Variants of a minibinder against DNA repair protein RecO

Target, RecO from the Microgenomates group: MNIYKSEGVVLKRSNFGEADRLVTIFTKHYGKLTFVAKGVRRVTSKKGGSLEIFNMISFLAAKGRGMDILTEAETIETFSGWRKNLEKVAAAYEICEILDKLTAEASEQKEVYEFLVSSLKKINETEENLLSAQIDSFGGNLLKLLGFWPKQKAFLPNFNVCLYIEQIIERGLKSKNFLKRCQSK

Starting binder: HRFTKAEQRALREAVRALLLAIREERKRQGLPPLADDFIEAISRAFLYAETEEDLERALGQLPRVVARQ

Predicted structure:
């Protein structure tokens, strides 16, 4: 029996069949994984509310031959302090998109998990006019955590973090807000 | 006045429909379409709007947030 427990942040989800969802979670202990969450679209499902995008959850999963199956989920944190502020929700979306594009699946990255959680919490305390700077800082610090940061270029005062991220990702399949900020300055 | 849960769900559905219409118009103009995850994240924010002040703030932010996509 291959059941395991972890924590994670819901990065994205999509409908799967009539009653199920595919849920991509950045997990504390197992890296980024995609799960099948069965029955969560039924009106009687109690698990479905915990699997909202951006939620931090505690969960149980069963190993599958393909995707793992999410068997239980409990909400740890909803980040309710910023959910009704669209600028802050957009910032959270950009942070999660950057993380998703820069990380590989199924590789333990506990420091990245802790950084993601703290970054999402920090949004609540960030003034709206400073959110772009926070997103840029997230990208730069993520690159350092992942080992993509160019050691020699990091000493340059005018190093453009945004353009460097785009080179790593290879084409603009990233947040348009992030790219636009980089190109306009 | 505070919104009920039913009113919040109606607001979310109205905003979701608006964002889907904006996505179709962007396709006609040759602009990048709004991603499904973006539409979901933004529309669901209206489930958290408790007061008319919350709603007015969110609606005021919406054009700028969408334009940056």
């Amino acid at each position: 029996m291959n059941i395991y427990k972890s924590e994670g942040v819901v990065l994205k989800r999509s409908n799967f069949g009539e009653a199920d969802r595919l849920v991509t979670i950045f997990t504390k202990h197992y890296g980024k994984l995609t799960f099948v969450a069965k029955g969560v679209r039924r009106v009687t499902s109690k698990k479905g509310g915990s699997l909202e995008i951006f939620n931090m959850i505690s969960f149980l999963a069963a190993k599958g031959r393909g995707m793992d199956i999410l068997t239980e989920a409990e909400t740890i944190e909803t980040f309710s302090g910023w959910r009704k502020n669209l600028e802050k929700v957009a910032a959270a979306y950009e942070i999660c998109e950057i993380l998703d594009k820069l990380t590989a699946e199924a590789s333990e990255q506990k420091e990245v998990y802790e950084f993601l959680v703290s970054s999402l919490k920090k949004i609540n305390e960030t003034e709206e006019n400073l959110l772009s700077a926070q997103i840029d800082s997230f990208g730069g610090n993520l690159l350092k955590l992942l080992g993509f940061w160019p050691k020699q270029k990091a000493f340059l005062p005018n190093f453009n973090v945004c353009l460097y991220i785009e080179q790593i990702i290879e084409r603009g399949l990233k947040s348009k807000n992030f790219l636009k900020r980089c190109q306009s300055k | 006045h505070r919104f009920t849960k039913a009113e919040q769900r109606a607001l979310r559905e109205a905003v979701r429909a608006l964002l889907l219409a904006i996505r179709e118009e962007r396709k006609r103009q040759g602009l990048p379409p709004l991603a499904d995850d973006f539409i979901e994240a933004i529309s669901r924010a209206f489930l958290y709007a408790e007061t008319e002040e919350d709603l007015e703030r969110a609606l005021g932010q919406l054009p700028r947030v969408v334009a940056r996509q």

All structures and outcomes here come from computation, not from measurement.

Step 1. Binder Q61, in helix 3, hydrogen-bonds to target N85, E128 and the L86 backbone, and rests against L86 and E87. Does Q61H raise binding? Prediction: It doesn't; it lowers it sharply. Histidine keeps the packing and the E128 bond, but its rigid ring probably cannot reproduce glutamine's bonds to N85 and L86.

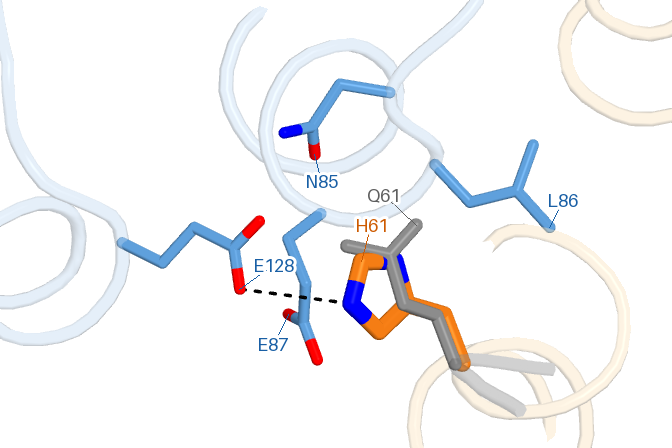
Q61H beside target N85, L86, E87 and E128, with the old side chain gray, the new one orange and target residues blue. Throughout, dashed lines are the polar contacts of just the one model drawn; only those that persist from model to model count as bonds in the text.

Step 2. Q69, the binder's last residue, only grazes target Y93 and K176. Is the Q69R version a better binder than the best design so far? Prediction: No, it is far poorer. The variant cannot be placed reliably on the target, so its contacts offer no explanation.

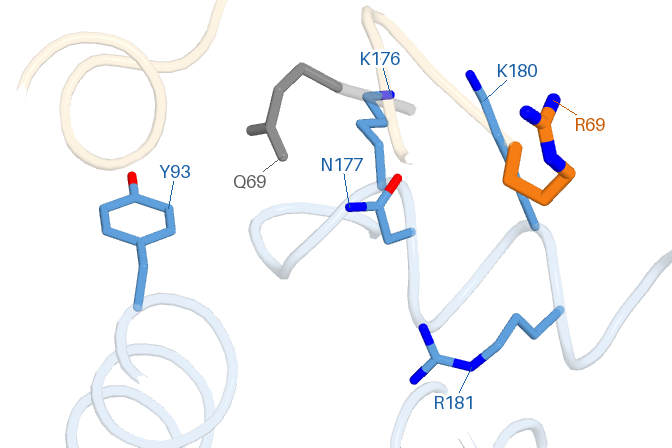
Q69R laid onto the earlier pose, near target Y93, K176, N177, K180 and R181.

Step 3. Binder F38, in helix 2, lies against target Y93. Is F38W an upgrade? Prediction: Yes, an upgrade. Tryptophan meets the same tyrosine, and its larger ring system may cover it more fully. The swap is carried forward.

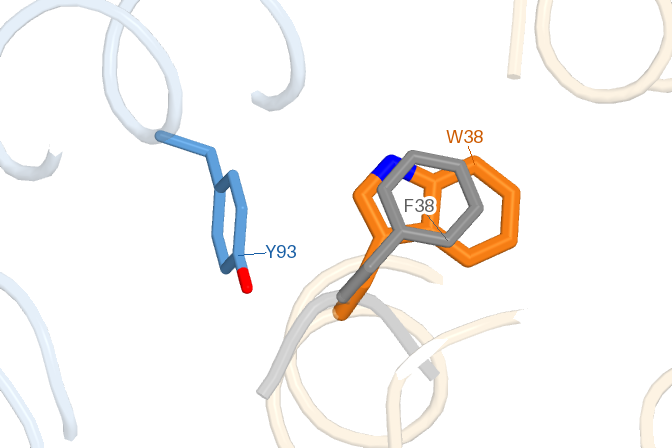
F38W beside target Y93.

Step 4. Binder D37, in helix 2, touches target Y93 and hydrogen-bonds to it. Does D37T hurt binding? Prediction: No, binding is essentially unchanged. Threonine gives up the hydrogen bond but sits against both target K12 and Y93, perhaps an even trade. D37 stays.

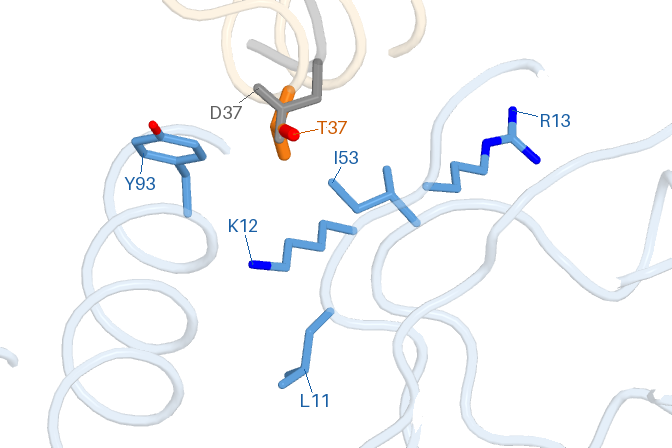
D37T among target L11, K12, R13, I53 and Y93.

Step 5. Binder R68, in helix 3, forms a salt bridge with target E87, meets N177 through packing and a backbone hydrogen bond, and lies near the like-charged R181. Might the R68K variant bind more poorly? Prediction: Yes, much poorer binding is expected. Lysine holds no steady contact, the pose shifts, and binder R44 stops packing against target E52. A positive charge alone apparently cannot stand in for arginine.

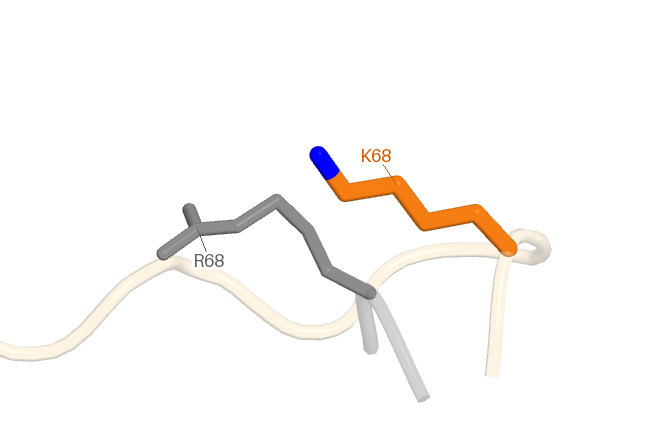
R68K with the old binder laid onto the new pose and no target residue near enough to draw.

Step 6. Binder F46, in helix 2, touches target L86, while binder V65, in helix 3, touches L86 and E87. How do F46W and V65A together affect affinity? Prediction: Affinity decreases greatly. W46 still meets L86, but A65 has no lasting contact. Lost hydrophobic packing at 65 is a plausible cause, though this step cannot separate the swaps.

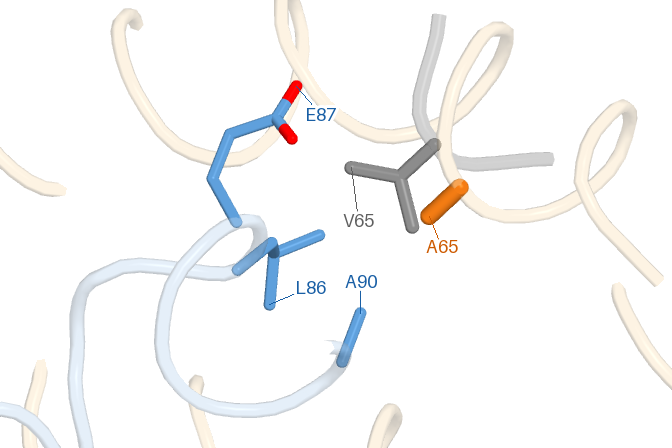
V65A beside target L86, E87 and A90.

Step 7. Binder F46 rests on target L86, and binder R68 engages target E87 and N177. Does pairing F46W with R68S raise binding? Prediction: It doesn't; binding is flat. W46 stays on L86, and S68 keeps only a bond between its backbone and that of N177. This suggests that the salt bridge from 68 is dispensable and that V65A drove the loss in step 6. Neither swap is kept.

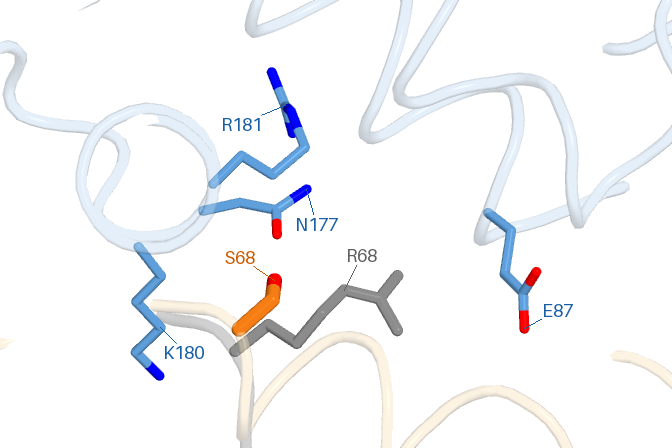
R68S near target E87, N177, K180 and R181.

Step 8. Binder A58, in helix 3, touches target L86. Is the A58M version a better binder than the best design so far? Prediction: Yes, it is the better binder. Methionine reaches target K84 as well as L86, probably filling space that alanine leaves open. Binder E50 gains a salt bridge to K84, while binder Y48 loses its K84 contact and its hydrogen bond to target E52. A58M is carried forward.

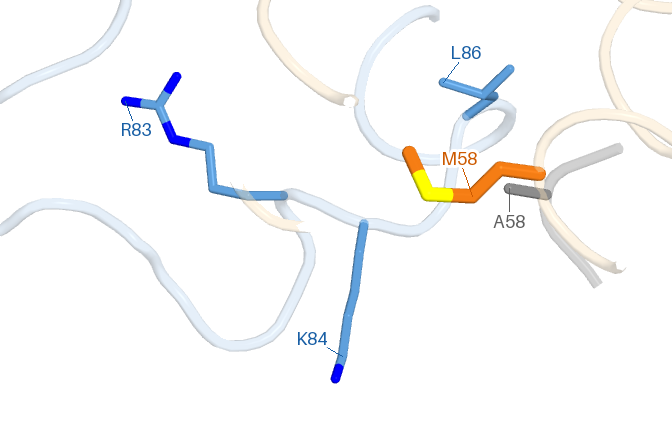
A58M beside target R83, K84 and L86.

Step 9. Binder R44, in helix 2, lies against target E52 in a salt bridge, but is also close to the target's positive R13. Is R44S an upgrade? Prediction: No, more of a sidegrade. Serine hydrogen-bonds to E52, and binder R12 takes over the salt bridge. R12 also nears target R13, and binder E40 nears target E52, so attraction and repulsion may balance out. R44 stays.

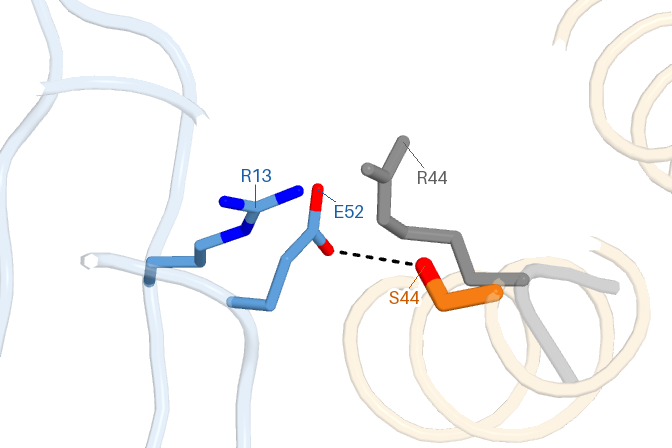
R44S beside target R13 and E52.

Step 10. Binder R57, in helix 3, hydrogen-bonds to the backbone of target K84. Does R57E hurt binding? Prediction: Yes, it hurts binding. Glutamate finds no steady partner, even with that lysine nearby. It cannot donate the hydrogen bond, and its negative charge may be unwelcome near target E128.

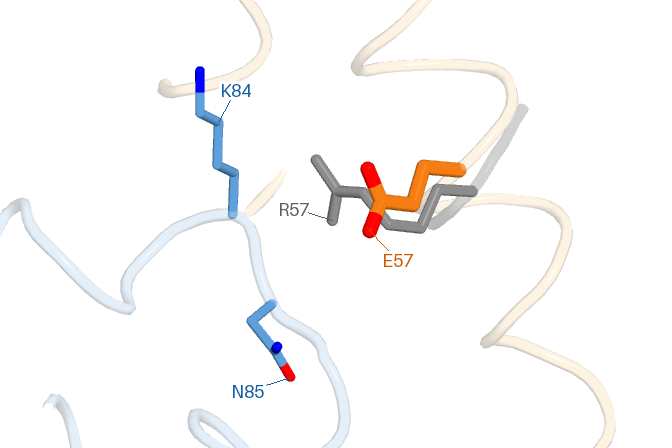
R57E near target K84 and N85.

Step 11. In the best design so far, binder R68 pairs with target E87 and touches N177. Might the R68Y variant bind more poorly? Prediction: No; binding should be similar. Tyrosine lies against N177 and bonds to it backbone to backbone, and binder Q61 gains packing against target N85. These contacts may offset the lost salt bridge. R68 stays.

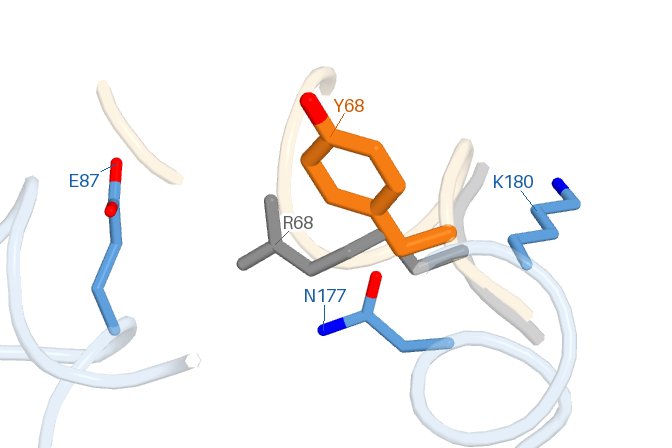
R68Y near target E87, N177 and K180.

Step 12. Binder R57 still bonds to the backbone of target K84. What effect does R57K have on affinity? Prediction: No discernible effect. Lysine only brushes target N85 and E128, while binder Q61 settles against N85. Read alongside step 10, this suggests that charge at 57 matters more than the hydrogen bond. R57 stays.

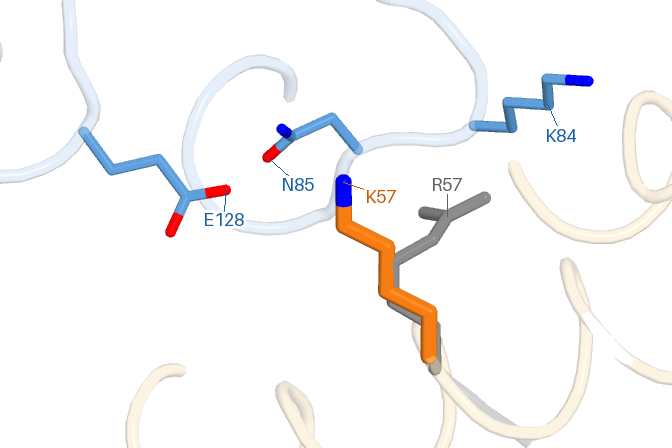
R57K near target K84, N85 and E128.

Step 13. Binder D37 now has a salt bridge to target K174 besides its Y93 contacts, and binder R44 pairs with target E52 near R13. Do D37T and R44S together raise binding? Prediction: They do. T37 sits against target K12 and Y93, and S44 just grazes target E52 and I53. Binder R12 and E40 gain the same charged neighbours as in step 9, and binder Q61 loses its bond to target E128. Each swap alone makes little difference (D37T in a design without M58), and the contacts do not clearly explain the joint gain. Both are carried forward.

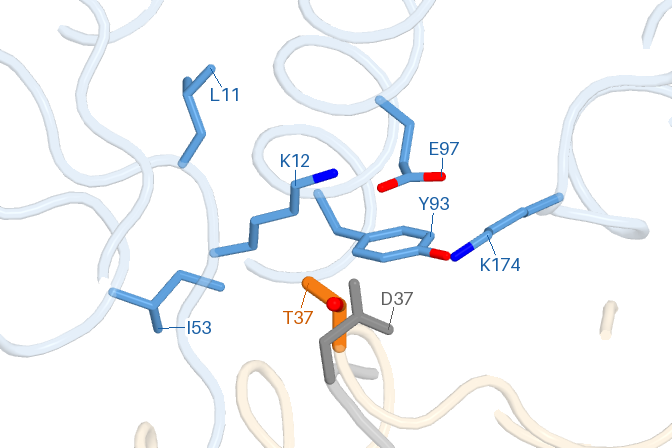
D37T among target K12, I53, Y93, E97 and K174.

Step 14. In helix 2, binder W38 covers target Y93 and binder I42 touches target L86. Is the version with W38F and I42M a better binder than the best design so far? Prediction: No, they are on par. F38 remains on Y93, and M42 spans target L86, V89 and A90. Binder E40 and R57 pick up contacts with target I53 and K84 respectively, while binder A45 leaves V89. Given step 3, methionine's reach may compensate for the smaller ring. Neither swap is kept.

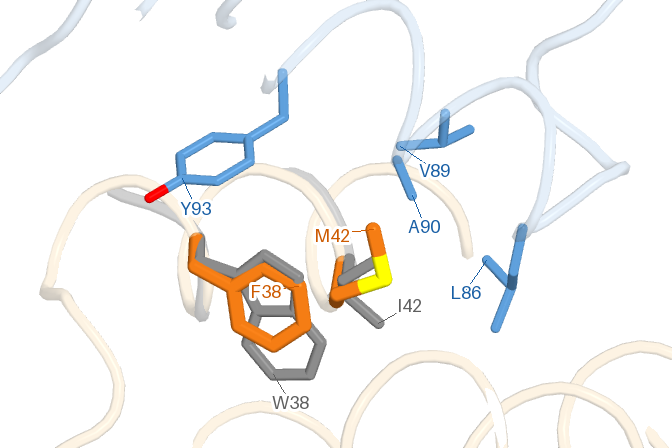
I42M and W38F beside target L86, V89, A90 and Y93.

Step 15. Binder Y48, in helix 2, lies along target R83 and K84, and binder M58 meets target K84 and L86. Is Y48A with M58L an upgrade? Prediction: No, a sidegrade. A48 touches only R83, while L58 keeps both partners. Binder I42 and E50 gain packing against target A90 and K84 respectively; binder F46 and Q61 lose theirs against target L86 and N85. The packing seems to redistribute at little cost, and neither swap is kept.

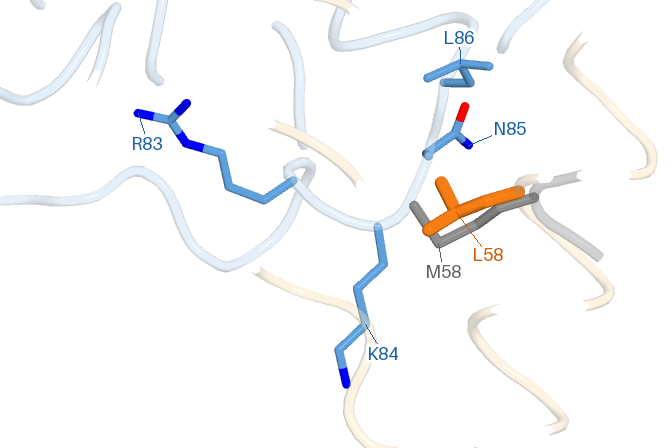
M58L beside target R83, K84, N85 and L86.

Step 16. Binder R68 now makes only its salt bridge to target E87. Does R68Y hurt binding here? Prediction: No, binding is essentially unchanged. Tyrosine rests on E87 and hydrogen-bonds to it, plausibly replacing the charge pair, while binder L47 loses touch with target E52. R68 stays.

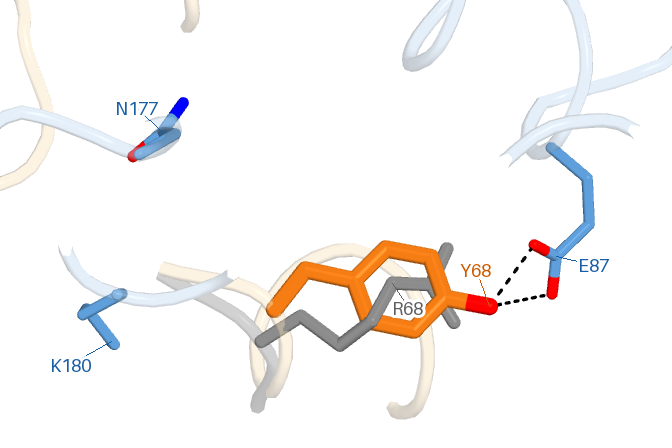
R68Y beside target E87, N177 and K180.

The best design overall comes from step 13 and carries D37T, F38W, R44S and A58M. It has a confidently modelled interface and is predicted to bind far better than the start.

Final binder: HRFTKAEQRALREAVRALLLAIREERKRQGLPPLADTWIEAISSAFLYAETEEDLERMLGQLPRVVARQ

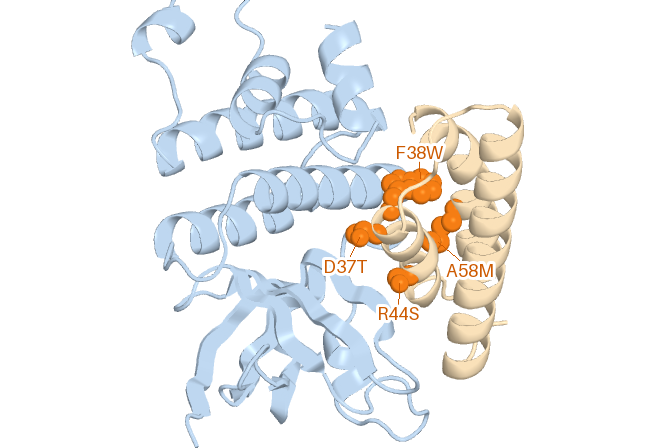
The whole final complex, with the target pale blue, the binder pale orange and side chains that differ from the start as orange spheres.

The predictions favor a hydrophobic cluster around target L86, built from binder I42, F46, M58, L62 and V65. Methionine beats alanine at 58, where leucine also appears workable. Beside this cluster, they favor glutamine at 61, bonding to target N85 and the L86 backbone. Against target Y93, they prefer tryptophan to phenylalanine at 38. Small, neutral polar residues help when installed together as T37 and S44.

Salt bridges surround the modelled core: binder E50 and D54 with target K84, binder R64 and R68 with target E87, binder E40 with target R13, and binder R12 with target E52. Binder position 57 accepts arginine or lysine, and 68 accepts arginine, tyrosine and apparently serine. The predictions argue against histidine at 61, glutamate at 57, lysine at 68, arginine at 69 and, probably, shrinking V65 to alanine.